# Side-chain variants of a minibinder against ribosomal protein uL23

The target is the bacterial large ribosomal subunit protein uL23.

Target sequence: MSTELLKLIKKPLVTEKNATLMAEHNQYAFEVDYDANRPQIKRAIEKIFNVKVERVRTMIVRGKTKTYRSKKNKRPNWKKAYVTLQEGSKIEIFQGV

Starting minibinder sequence: SDPINMEVAKIAKRFMKIFIHEIVKLKKMKRRSPDQELLLRDAMANLTASIKQFRRAAEQVQDPEKKRRLKETLRKFERILKALQ

Folding the sequences together gives this model.
């Protein structure tokens, strides 16, 4: 297991709408490296959080264009991963409820 | 191994900072909606869990100097958590 694999996981994604429902379905969302694939994300999450992952889904989120001081700034497209844990596994960080 | 545990600690620290920022932002509000009260509760629990993850990674680091620095960081975040409670 290399440290480069772990770096694929960038940050947690928690929103007001979905936090409780995601915890209830044992599903967690992360921003991940654009080039990360599902097996890489599974292995990284399992090592970082000491859990067993059932499945990973990924999607590309389109970046939006922002204007600042008459300049356009576009956030690049980024990859979101939804990680479903095996029954009995929980990620402690998202167990606030 | 030490490189892996140092990276896990780095990730946990990044998460701790994100949750602290959210907690401080929410606590500065005069009024919070029911959804924002839930977010505050969740952020506090998530900060606690991130500190626990950081501690586990720090305990696994074998290099004494790296371990000492991680434990110093751990103590700082534990004090922040206590102050936020």
């Amino acid at each position: 297991m290399s440290t480069e694999l772990l770096k694929l996981i960038k940050k947690p994604l928690v929103t007001e709408k979905n936090a409780t429902l995601m915890a209830e379905h044992n599903q967690y969302a992360f921003e991940v490296d654009y080039d990360a694939n599902r097996p890489q994300i599974k292995r990284a999450i399992e090592k970082i959080f000491n859990v067993k992952v059932e499945r990973v889904r990924t999607m590309i989120v389109r970046g939006k264009t922002k204007t600042y001081r008459s300049k356009k700034n576009k956030r690049p497209n980024w990859k979101k991963a939804y990680v479903t844990l095996q029954e009995g596994s929980k990620i402690e960080i998202f167990q606030g409820v | 191994s030490d490189p892996i545990n140092m990276e896990v600690a780095k990730i946990a620290k990044r998460f701790m900072k994100i949750f602290i920022h959210e907690i401080v932002k929410l606590k500065k509000m005069k009024r919070r909606s029911p959804d924002q009260e839930l977010l505050l509760r969740d952020a506090m629990a998530n900060l606690t869990a991130s500190i626990k993850q950081f501690r586990r990674a720090a305990e696994q680091v074998q290099d004494p100097e790296k371990k000492r620095r991680l434990k110093e960081t751990l103590r700082k975040f534990e004090r922040i958590l206590k102050a936020l409670q």

All the structures and outcomes described here come from computational predictions of the complex and its interface, not from measurements.

## 1. I4S

I4S, in helix 1 of the binder, comes out far behind the starting design, our first reference. Ile4 only grazes the target's Met1, Thr3, Leu6 and Lys47, yet with serine there the prediction can no longer place the binder reliably. Such light contacts hardly explain so large a loss, though serine does remove nonpolar surface and may support the helix less well. Ile4 stays.

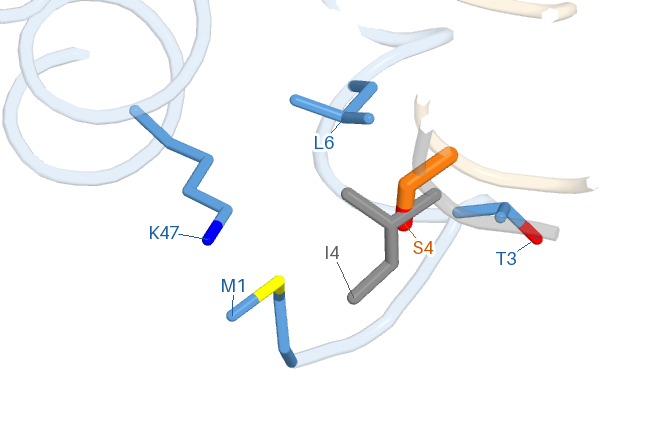
I4S near target Met1, Thr3, Leu6 and Lys47, with the old side chain in gray, the new one in orange and the target's residues in blue. In every panel, a dashed line is a polar contact in that particular model; the text follows the consensus of the predictions, so the two can differ.

## 2. I11W

With I11W, further along helix 1, the variant falls far behind in the prediction. Ile11 sits against Leu6 and Ile48, two aliphatic side chains in helical parts of the target, whereas the tryptophan variant has no dependable binding mode. The indole ring is probably too bulky for a space that accommodates isoleucine, so the reference is unchanged.

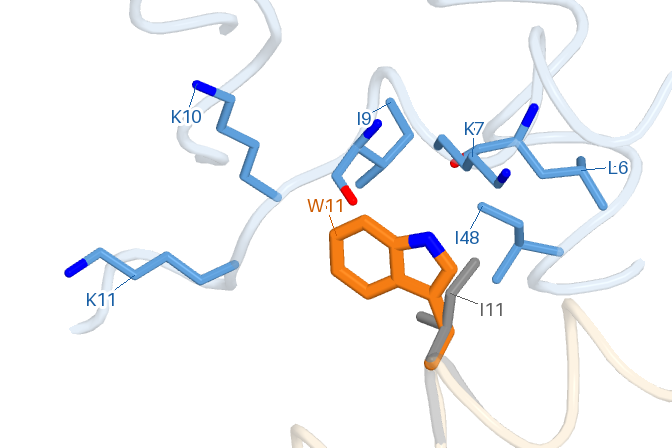
I11W, laid onto the earlier design's pose, with target Leu6, Ile9, Lys10 and Ile48 among the residues drawn.

## 3. F15A

The helix 1 mutation F15A leaves the design a long way behind the reference. The Phe15 ring lies against the target's Lys11, Pro12, Phe30 and Phe49, a largely nonpolar and partly aromatic surface. Once the ring is cut back to a methyl group, the modelled docking becomes uncertain. This suggests that Phe15 is an anchor, and it is retained.

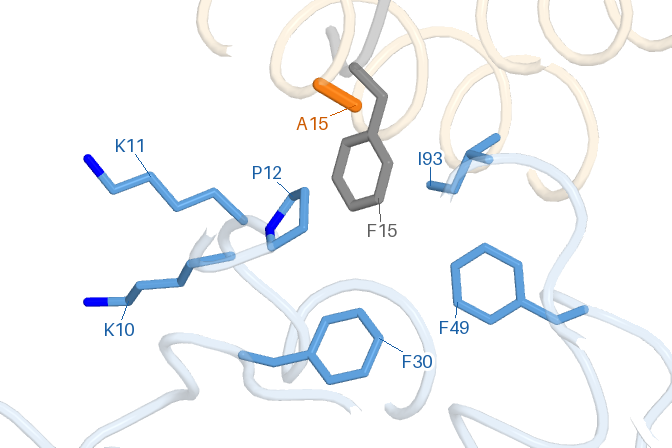
F15A among target residues including Lys11, Pro12, Phe30 and Phe49.

## 4. N46V

On helix 2, N46V comes out behind in the prediction. Asn46 makes only glancing contact with the target's Ile93, Phe94 and Gln95, and the valine variant is not placed firmly enough for its contacts to be read. Valine is short and branched at the beta carbon, so it may sit awkwardly in the helix without reaching anything useful. The mutation is dropped.

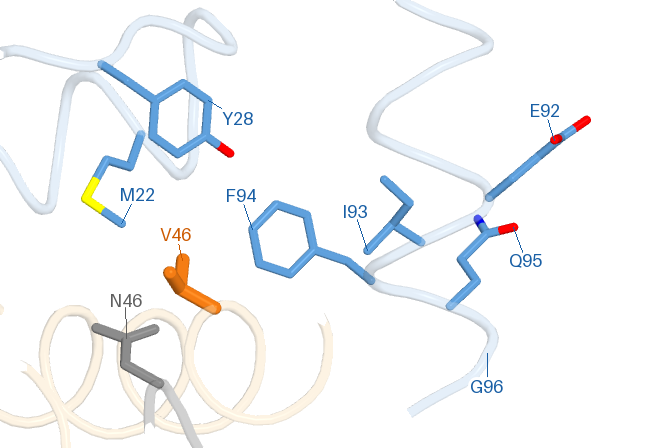
N46V with target Met22, Tyr28 and the stretch from Glu92 to Gly96.

## 5. N46L

N46L, at the same position, comes out ahead of the reference. Where asparagine skimmed the target around Phe94, leucine settles against the target's Met22 and Tyr28. Elsewhere, binder Ile4 gains contact with target Ser2 and Thr3, and binder Ala45 with target Phe94, while binder Gln53 loses its hydrogen bond to the backbone of target Ile48.

Valine is hydrophobic too, so the difference probably lies in shape: leucine reaches further and is more comfortable in a helix. This variant becomes the reference.

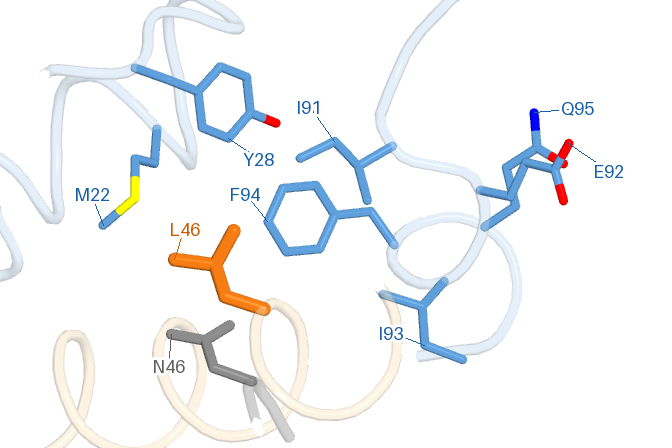
N46L with target Met22, Tyr28 and the stretch from Ile91 to Gln95.

## 6. D42A

Adding D42A, one turn earlier on helix 2, moves the design ahead in the prediction. Asp42 rests against the target's Met22, while alanine makes only light contact with that residue and target Phe94. The benefit therefore seems to come from what is removed. A carboxylate pressed against methionine gives up water without finding a polar partner, and alanine avoids that cost while favoring the helix. The reference now carries N46L and D42A.

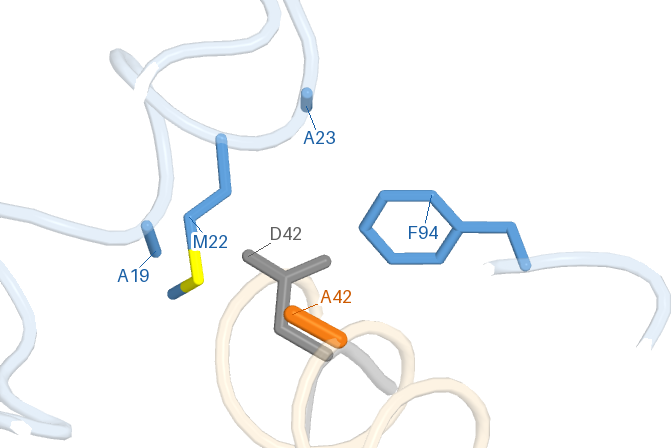
D42A beside target Ala19, Met22, Ala23 and Phe94.

## 7. L39I

L39I, also on helix 2, lands far behind the reference. Leu39 spans the target's Val14, Thr15, Glu16 and Ala19, where a loop runs into a helix. Isoleucine loses Val14 but keeps the rest. Binder Glu22 also comes away from target Val14, and binder Gln36 from target Glu16. The two side chains are isomers, so moving the branch toward the backbone probably disturbs the fit across this whole patch. Leu39 is kept.

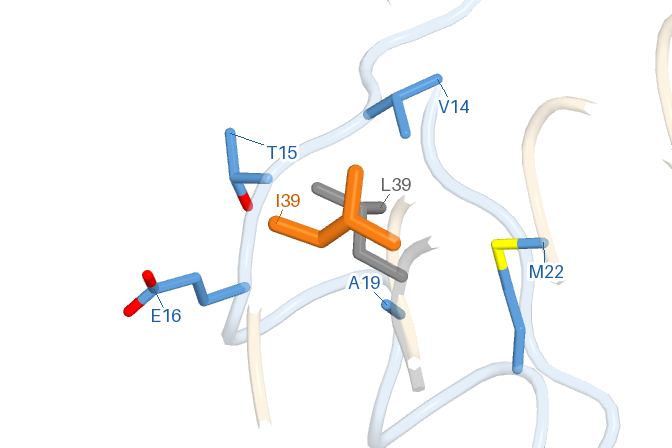
L39I with target Val14, Thr15, Glu16, Ala19 and Met22.

## 8. E7W

Back on helix 1, E7W comes out far behind in the prediction. Tryptophan meets the same target residues as glutamate, namely Thr3, Leu6 and Lys7, but binder Ile4 loses its hold on target Ser2, Thr3 and Leu6. The large ring may wedge the start of the helix away from the target, and removing a negative charge near target Lys7 could add to the cost. The reference keeps Glu7.

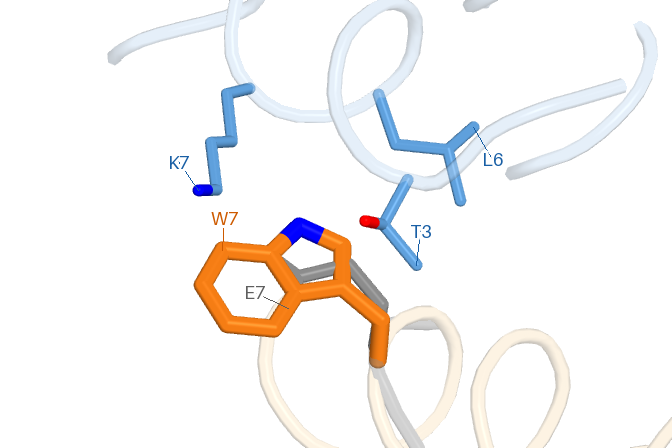
E7W next to target Thr3, Leu6 and Lys7.

## 9. A12L

The A12L variant, altered in the middle of helix 1, finishes ahead of the reference. Ala12 has no consistent contact with the target, whereas leucine reaches the target's Ile48 and Phe49 at the end of a helix. Nearby, binder Phe15 extends its contacts to target Ile9 and Lys10. On helix 2, binder Asp35 is no longer close to the like charge of target Glu16, although binder Leu46 gives up target Met22.

The simplest reading is that leucine covers hydrophobic surface that alanine is too short to reach. A12L joins N46L and D42A in the reference.

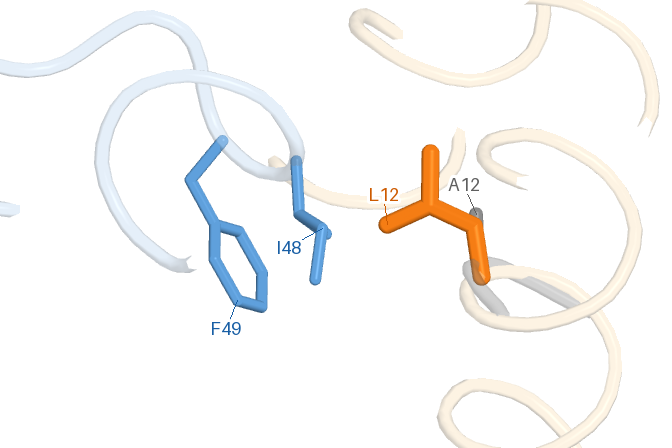
A12L with target Ile48 and Phe49.

## 10. D35G

D35G, near the start of helix 2, comes out about level with the reference. Asp35 brushes the target's Glu16, Ala19 and Thr20, and glycine retains only a faint contact with Glu16. Binder Ala42 picks up target Ala19 and binder Leu46 regains target Met22, but binder Gln36 loses both its hydrogen bond and its packing with target Glu16. These gains and losses may simply cancel, and the mutation is not carried forward.

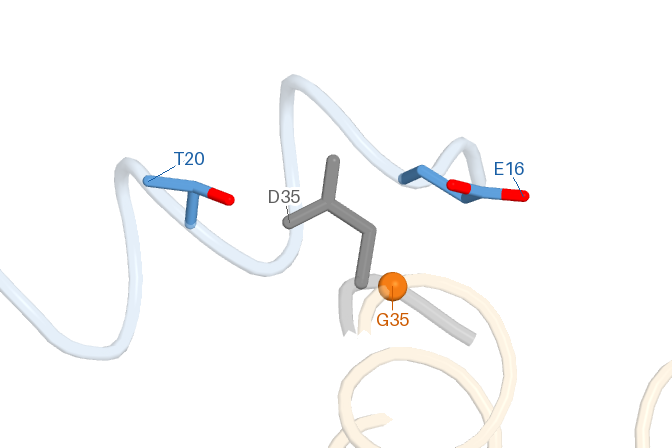
D35G near target Glu16 and Thr20.

## 11. F19W

With F19W on helix 1, the prediction is essentially unchanged. Phe19 covers the target's Pro12 and Val14, and tryptophan keeps both while reaching target Phe49. Binder Leu46 also recovers target Met22. Against that, binder Asp35 comes up against the negatively charged target Glu16, which loses its hydrogen bond with binder Gln36. There appears to be room for a larger ring here, but no net reward, so Phe19 remains.

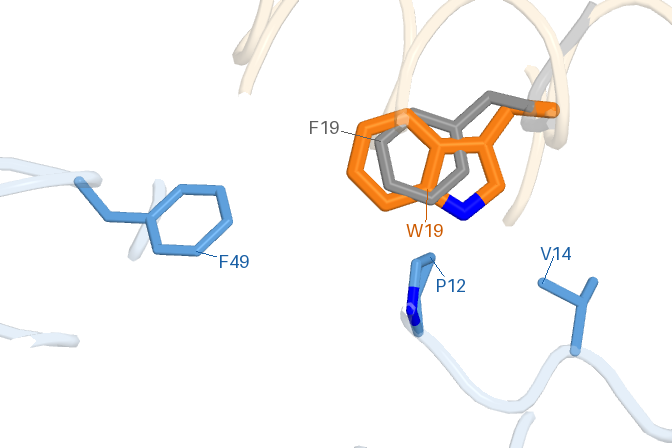
F19W alongside target Pro12, Val14 and Phe49.

## 12. R56Q

R56Q, late in helix 2, puts the design neither ahead nor behind. Arg56 lies against Asn50 in a target loop, and the shorter glutamine only just reaches it. Neither that contact nor the positive charge seems to contribute much, as one might expect at the rim of an interface. The reference stays as it is.

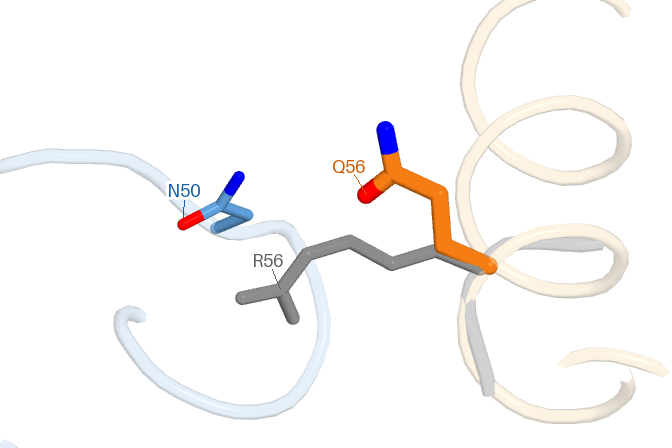
R56Q beside target Asn50.

## 13. L12P

L12P sends the design far behind in the prediction. Proline loses the contacts that leucine makes with the target's Ile48 and Phe49, and binder Ile4 slips off target Met1, Ser2 and Thr3. Alanine also lacked steady contacts here, but proline brings a further problem: it has no backbone amide hydrogen to donate. It probably kinks helix 1, which would account for the change two turns away. Leu12 is retained.

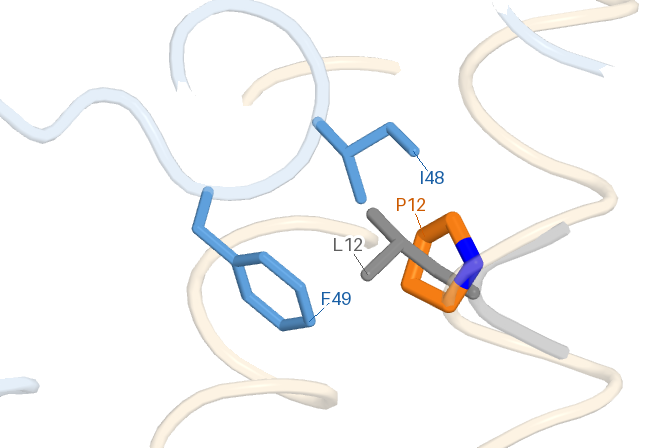
L12P with target Ile48 and Phe49.

## 14. R14Q

The helix 1 mutation R14Q roughly ties with the reference. Arg14 hydrogen-bonds to the backbone of the target's Ile9 and Lys10, while glutamine finds no lasting partner on the target. Binder Phe15 also loses contact with target Lys10. The contacts alone would suggest a penalty; perhaps these hydrogen bonds are worth little more than the bonds to water that can replace them. Arg14 stays.

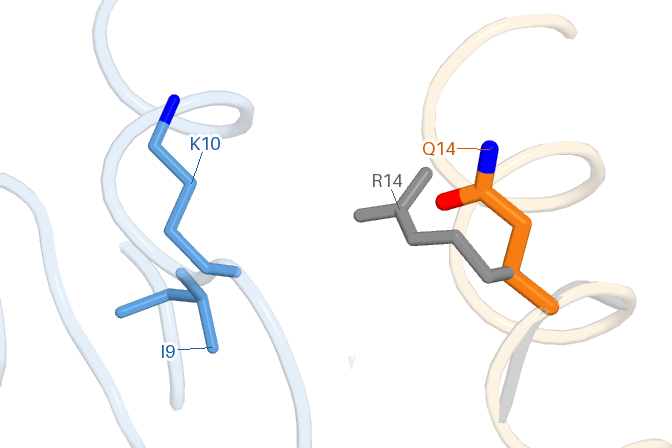
R14Q near target Ile9 and Lys10.

## 15. R41V

For R41V, on helix 2, the result is about even with the reference. Arg41 has marginal contact with Ile93 and Phe94 in the target's C-terminal loop, and valine sits more closely against Phe94. That nonpolar pairing is chemically reasonable, but any gain may be small or offset by valine's weaker preference for helices. The mutation is not kept.

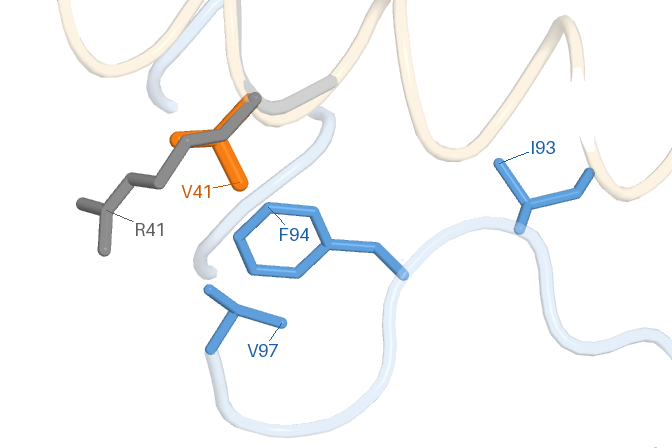
R41V with target Ile93, Phe94 and Val97.

## 16. Q53A

Q53A, also on helix 2, comes out level in the prediction. Alanine contacts the target's Phe49 as glutamine does, suggesting that the amide is dispensable in this reference. Binder Val8 gains contact with target Ile48 and binder Ala42 with target Ile93, while binder Arg14 loses its hydrogen bond to the backbone of target Ile9. With no net advantage, the reference keeps Gln53.

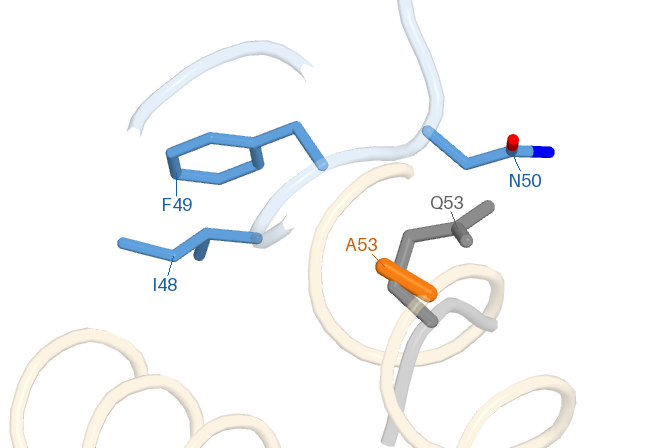
Q53A next to target Ile48, Phe49 and Asn50.

## The final design

The best design overall is variant 9, which combines A12L, D42A and N46L. It comes out far ahead of the starting design, and its interface is predicted with confidence.

Final sequence: SDPINMEVAKILKRFMKIFIHEIVKLKKMKRRSPDQELLLRAAMALLTASIKQFRRAAEQVQDPEKKRRLKETLRKFERILKALQ

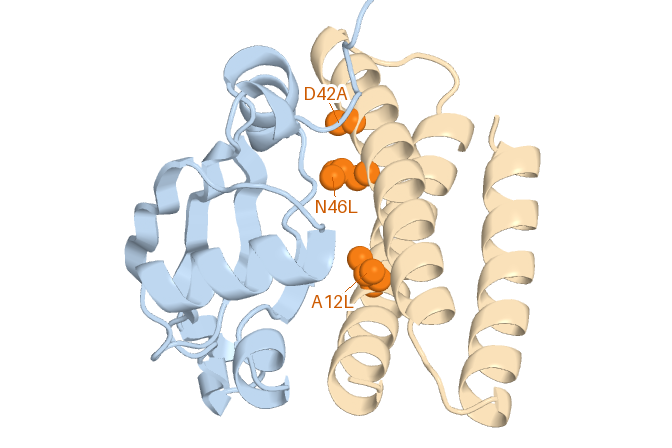
The whole final complex, with the target in pale blue, the binder in pale orange and the side chains that differ from the start as orange spheres.

## What uL23 wants from a binder

The predictions favor two helices presenting well-fitted nonpolar side chains. On binder helix 1, that means the Phe15 ring against target Pro12 and Phe49, Ile11 against target Leu6 and Ile48, and Leu12 reaching target Ile48 and Phe49. Binder Ile4 and Glu7 are worth keeping beside the target's N-terminus, while position 19 accepts either phenylalanine or tryptophan.

On binder helix 2, the predictions prefer leucine at position 39, against target Val14 to Glu16 and Ala19, and at position 46, against target Tyr28 and Ile91. Between them, a small, uncharged alanine at position 42 suits target Met22 better than aspartate does. The polar binder residues at 14, 35, 41, 53 and 56 each tolerate the one replacement tried, so they appear to matter less for predicted binding.

The changes to avoid in the binder, on this evidence, are shrinking Ile4 or Phe15, putting tryptophan at 7 or 11, using beta-branched residues at 39 or 46, and placing proline in the middle of helix 1. Hydrophobicity alone is not enough in these models: a side chain also needs the length and branching that fit its patch of the target.